# Side-chain swaps in a minibinder against AF_0758

The target is the uncharacterized protein AF_0758 from Archaeoglobus fulgidus.

Target sequence: NTMTEDMKRSVMSQSLEQSFKKIQYIIHSVSFGEVPSQAVEIELQGGTLTLDKSDPEFIVAFVNYTETNPSNLPCGRVPNSVPLCINLSTGRLYTACTHTGYNFSACTLNHTIGKIVYRYKDWFLTLEAGSVFSKYSNQDYSKLLYEPRILYNATLSTPGKRFLVMTIPLLDGELSIGGSGRFRFVLNEGNSNVSLISVSNLGQDFNDAYVILRGTENKDAWCRFFERSGDVFNTTLDDTKTSYRRCSNSENAMASIKLSNVHEIIVIFRQVLFST

Starting binder sequence: SDRYEIRVRTNDPWLARLIATEIQYLAFEMGYEVTIVIKGDEVRIRFRGDPDELEEFLDAIRYIAQRFAKRLAWYLGKPTPEITVTVHTEDS

A model of the two together, with the target as the first chain:
Amino acid sequence: NTMTEDMKRSVMSQSLEQSFKKIQYIIHSVSFGEVPSQAVEIELQGGTLTLDKSDPEFIVAFVNYTETNPSNLPCGRVPNSVPLCINLSTGRLYTACTHTGYNFSACTLNHTIGKIVYRYKDWFLTLEAGSVFSKYSNQDYSKLLYEPRILYNATLSTPGKRFLVMTIPLLDGELSIGGSGRFRFVLNEGNSNVSLISVSNLGQDFNDAYVILRGTENKDAWCRFFERSGDVFNTTLDDTKTSYRRCSNSENAMASIKLSNVHEIIVIFRQVLFST
Amino acid sequence: SDRYEIRVRTNDPWLARLIATEIQYLAFEMGYEVTIVIKGDEVRIRFRGDPDELEEFLDAIRYIAQRFAKRLAWYLGKPTPEITVTVHTEDS
């Protein structure tokens, strides 16, 4: 009987996990699909499914450690960026900068990107930044189920040259459903912002670049994804000599990685709107 | 022949990187094993399959490449770049 109940829970969880895979696919397809919208039907099996627009925040920051006024930075070289102060310890953004501790001037690409969360008792499925995570409330860590559309480096014609493409869905609209039975909601296309960055053109006006996810319950899974070479990343990005593989620096629901040896960066925020 | 190289000429090196990303995910979803290399503005995809699988994959690649290029051009206020897709047979 214990084996039978374990099989039933496994089938239930796999059904919900497959539903999240479908949602992941539809989010991408609505941005580039044949139609501007697509309906989703899902069996919630007694759980709840909600859109949380307050977390997480996705940040790409190009930092100058010595400039005290973010407005003096040449943020035109980072398309769609805003000059702000960033605290590298917390990931928080400010309009004014003091160079005490970890507060530095940066050109930032940042959005509160939102997440959808399925909850059944102590089990959570989360879709954030195009990735799907599974977590139980009594655990410190999450399991990455379905990877984001983030590509580090492909083999370019010149060895050692690297590029980074990050396609991040920005989740907006309304979603709050729950209970037993079949539920329906609609995903609609929104705007996209594309930033094309040639790192060589940034020059010496910027010291380092960072990718930061702030307000995530899945920081350890994000860290493992950034350091892993086998699922999305080409193993040629597995240069153990660089700090960008090291996911550190916050106890406070934040994952960050410093970028190094990246020649070209493309950041795409794709707005997707939920409605019922 | 069961080995092919699909070449997607985008006439925009940035678009080649975006299209390569989409093709990588497409191949994974379709269950195809591929090797993807970017040479300037051209994406090269080495693919093994039968002619029916090739046509299915090629149709999907053409759709994605044209749609993605069109959508990106629209958002950026640029003319849609010309996309050329060719297929080359490899020795087996």

All structures and binding changes described here are computational predictions, not experimental observations.

Variant 1. R67W replaces an arginine in the binder's second helix that hydrogen-bonds to the backbone of target F32 and G33 and rests against target E34. Predicted affinity falls sharply, and the starting design remains the incumbent, the best so far. The variant has no reliable binding geometry, possibly because a rigid indole cannot reproduce the hydrogen bonds of a long, flexible arginine.

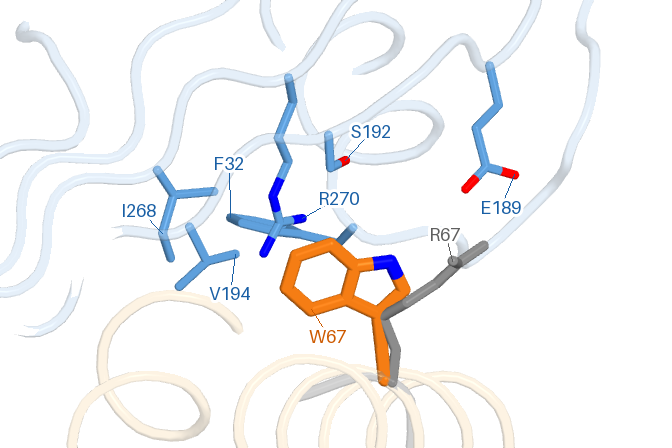
R67W near target F32, E189 and R270, with the old binder overlaid on the new pose, the old side chain gray, the new one orange and target residues blue. Here and below, any dashes link polar atoms that lie close in one sampled model; the description keeps to bonds found in a majority of the models.

Variant 2. Next along that helix, F68I changes a ring that lies against target F32. The swap is predicted to be harmless but brings no gain, so it is not kept. Isoleucine still meets F32, though the binder shifts: its L18 gains contact with target F32, while its I38 loses a backbone hydrogen bond to target T155. Such changes may offset each other.

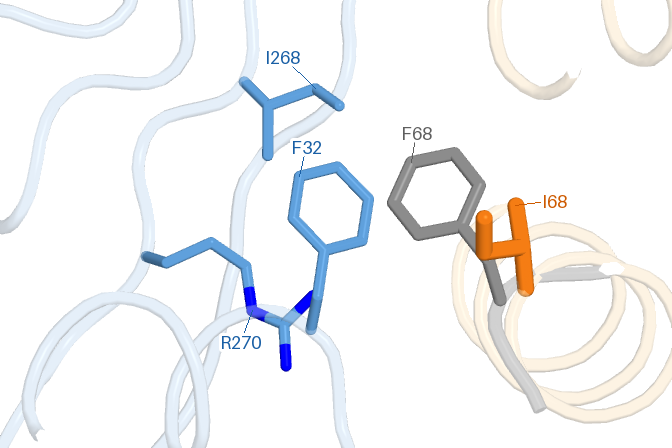
F68I beside target F32, I268 and R270.

Variant 3. F28W enlarges a ring in the binder's first helix that has no consistent partner on the target. This variant is predicted to bind more weakly and is dropped. Its placement is too uncertain for contacts to explain the loss, although the larger ring may be hard to accommodate.

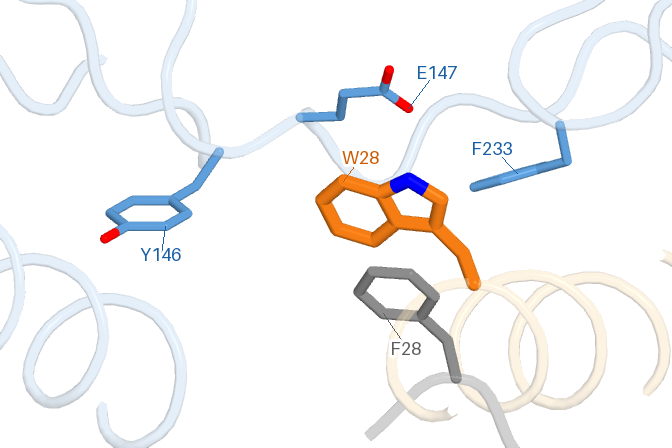
F28W with target Y146, E147 and F233.

Variant 4. F28Y adds a hydroxyl to the same unengaged phenylalanine. The modelled interface improves, making this the incumbent. Tyrosine hydrogen-bonds to the backbone of target L145 and E147 and leans on E147, while binder Y25 gains a hydrogen bond to target K21. The hydroxyl probably anchors a ring that previously had little to hold.

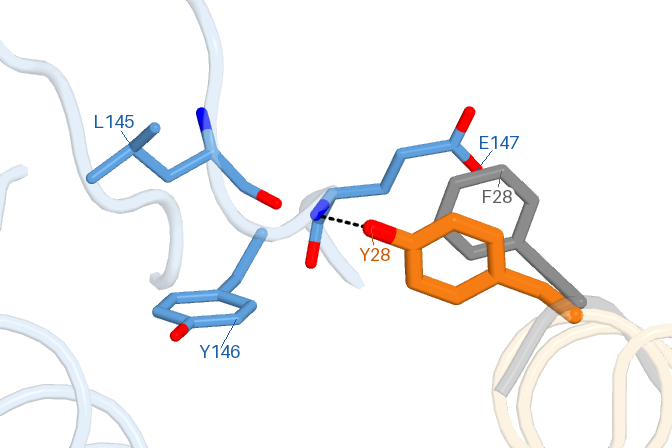
F28Y with target L145, Y146 and E147, the old binder overlaid on the new pose.

Variant 5. V34F alters a binder loop residue whose backbone hydrogen-bonds to target N153. It scores far below the incumbent, and no dependable pose emerges. Although the original contact uses the backbone, the side chain can still matter: a compact, branched valine may support a loop shape that phenylalanine disturbs.

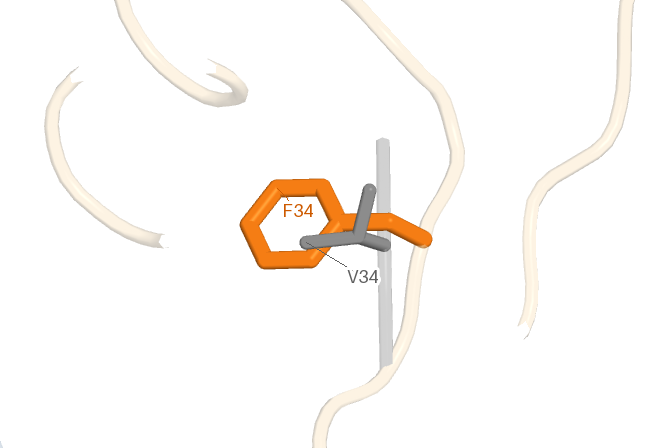
V34F with the old binder overlaid on the new pose and no target residue close enough to draw.

Variant 6. In the binder's first helix, T21M replaces a threonine touching target R149, L151 and V165. Predicted affinity is about the same, and the incumbent stays. Methionine keeps those neighbors and reaches target M166, but contacts elsewhere are traded, with binder W14 leaving target I266, for example. The extra reach may be cancelled by such losses.

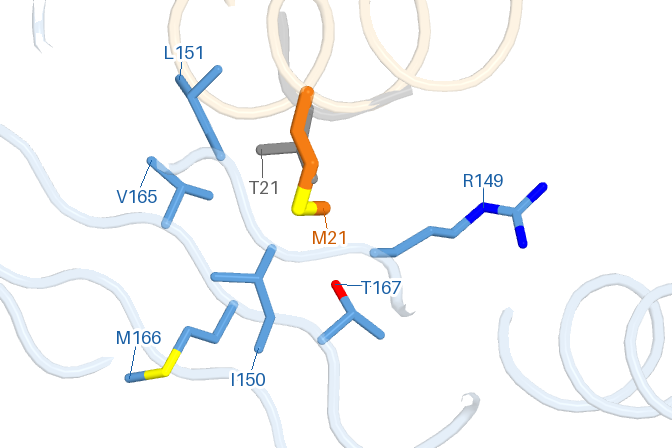
T21M among target R149, I150, L151, V165, M166 and T167.

Variant 7. Y28D puts aspartate in place of the binder tyrosine that bonds to the backbone of target L145 and E147. The modelled interface deteriorates severely, leaving no trustworthy pose, so tyrosine is retained. Aspartate is probably too short to span the gap, and its negative charge may be unwelcome near target E147.

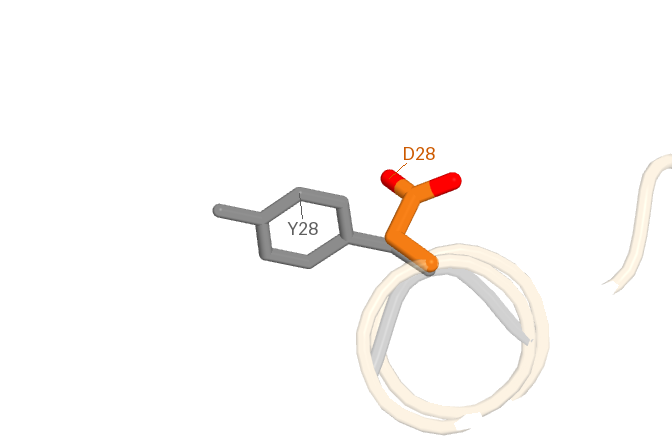
Y28D with the old binder overlaid on the new pose and no target residue within drawing range.

Variant 8. Y75S shortens a residue in the binder's second helix that sits against target V194. The swap is predicted to be harmful and is set aside. Serine makes no lasting contact with the target. Both side chains carry a hydroxyl, so the loss suggests that tyrosine's reach and ring surface are what count.

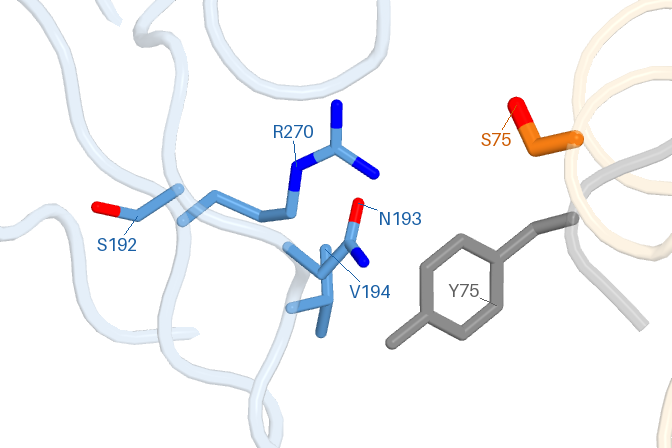
Y75S near target S192, N193, V194 and R270.

Variant 9. T21L returns to the binder threonine beside target R149, L151 and V165. Predicted affinity rises greatly, and T21L/F28Y becomes the incumbent. Leucine preserves those contacts and adds target I150 and M166, while binder R67 gains a hydrogen bond to target S29. Leucine likely fills this largely nonpolar site better than threonine. Since methionine gives no gain, shape seems to matter as well as hydrophobicity.

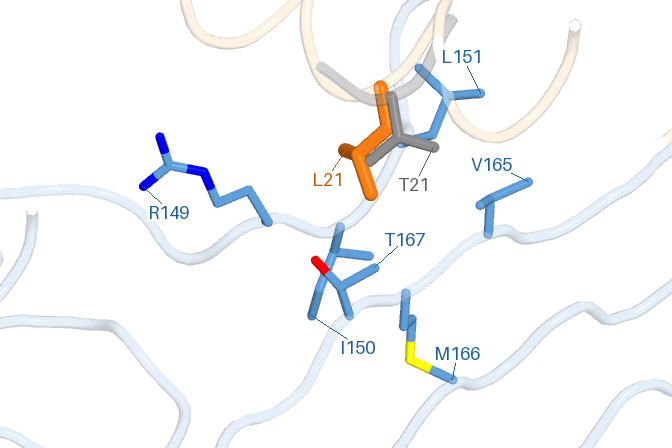
T21L surrounded by target R149, I150, L151, V165, M166 and T167.

Variant 10. L21F introduces a ring where the binder's leucine nestles among target R149, I150, L151, V165 and M166. The variant is predicted to bind far more weakly, so leucine stays. No convincing complex forms in the prediction, perhaps because the site cannot accept a wider, rigid side chain.

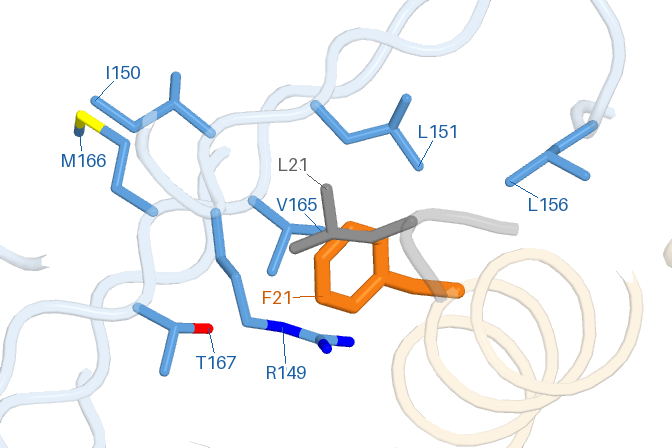
L21F with target residues including R149, L151, L156 and V165.

Variant 11. On the binder's second strand, K39H replaces a lysine resting against target S157. This variant is predicted to bind more tightly, and T21L/F28Y/K39H takes over as incumbent. Histidine both touches S157 and hydrogen-bonds to it, and the backbone of neighboring binder I38 gains a bond to the same serine. The shorter, less flexible side chain may help secure the strand against this target loop.

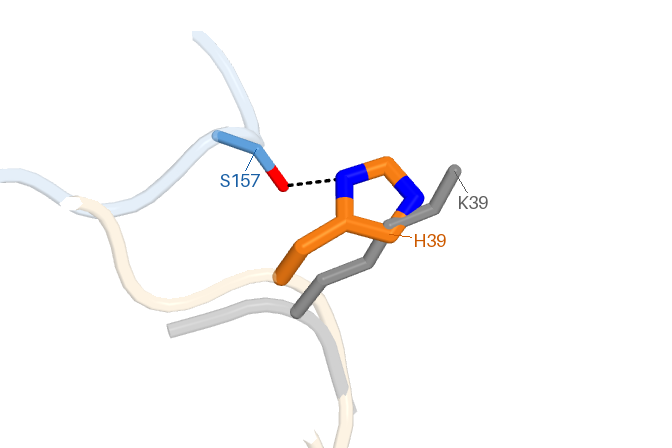
K39H beside target S157.

Variant 12. G40R adds a long, charged side chain at a binder loop glycine that only grazes target S157. It scores level with the incumbent and is not carried forward. Arginine finds no stable partner on the target, and contacts elsewhere are both gained and lost. This position probably lies outside the useful interface.

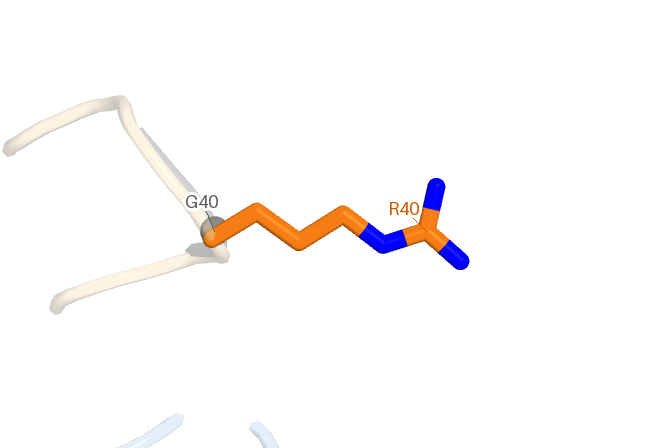
G40R, with no target residue near enough to show.

Variant 13. L21Y exchanges the binder leucine that now contacts target R149, I150, L151, V165, M166 and T167. Predicted affinity falls steeply, and the incumbent stands. The binder cannot be placed with confidence. As with phenylalanine, an aromatic ring seems too bulky here, and a hydroxyl offers no rescue.

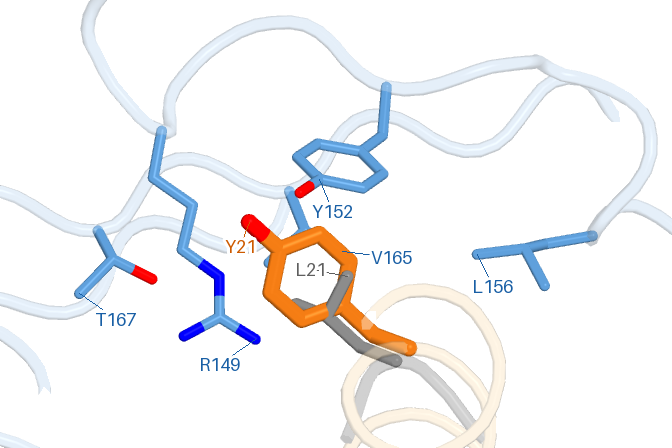
L21Y with target R149, Y152, L156, V165 and T167, the old binder overlaid on the new pose.

Variant 14. I38L changes a binder strand residue that forms backbone hydrogen bonds with target T155 and S157 and lies against target L156 and F163. Predicted binding is essentially unchanged, so isoleucine remains. Leucine keeps all these contacts, with some reshuffling elsewhere. The position apparently tolerates a change in branching when size and nonpolar character are preserved.

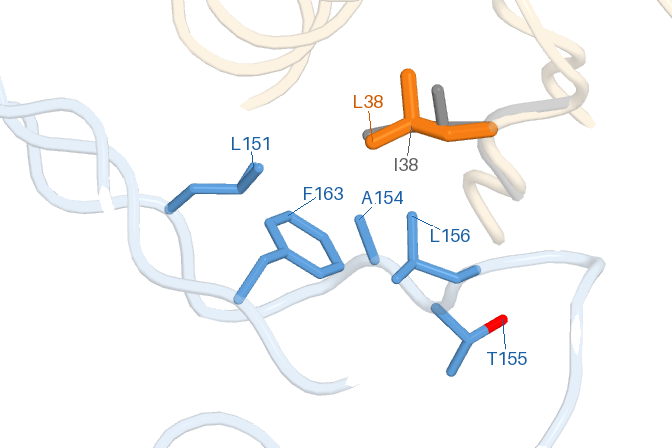
I38L with target L151, A154, T155, L156 and F163.

The best design overall is variant 11, T21L/F28Y/K39H, which is predicted to bind far more tightly than the start.

Final binder sequence: SDRYEIRVRTNDPWLARLIALEIQYLAYEMGYEVTIVIHGDEVRIRFRGDPDELEEFLDAIRYIAQRFAKRLAWYLGKPTPEITVTVHTEDS

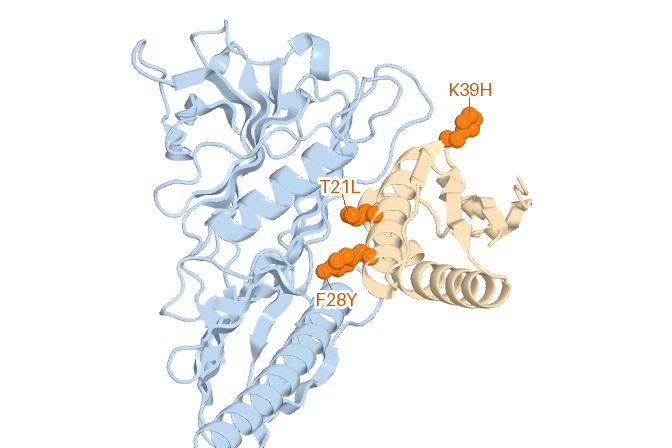
The whole final complex, with the target pale blue, the binder pale orange and the T21L/F28Y/K39H side chains as orange spheres.

Against this target, the predictions most strongly favor leucine at binder position 21, seated among target R149, L151, V165 and their neighbors. Threonine and methionine fare less well, and aromatic rings there are best avoided. Binder position 28 favors tyrosine, which reaches the backbone of target L145 and E147, over phenylalanine, tryptophan and especially aspartate.

Along the binder's second strand, the predictions favor backbone pairing with target T155 and S157, supported by isoleucine or leucine at position 38 and histidine at 39. In the binder's second helix, they favor arginine over tryptophan at 67 and tyrosine over serine at 75, while either phenylalanine or isoleucine at 68 can meet target F32. In the binder's loops, arginine at 40 adds no predicted benefit, and position 34 is better left as a compact valine than enlarged to phenylalanine.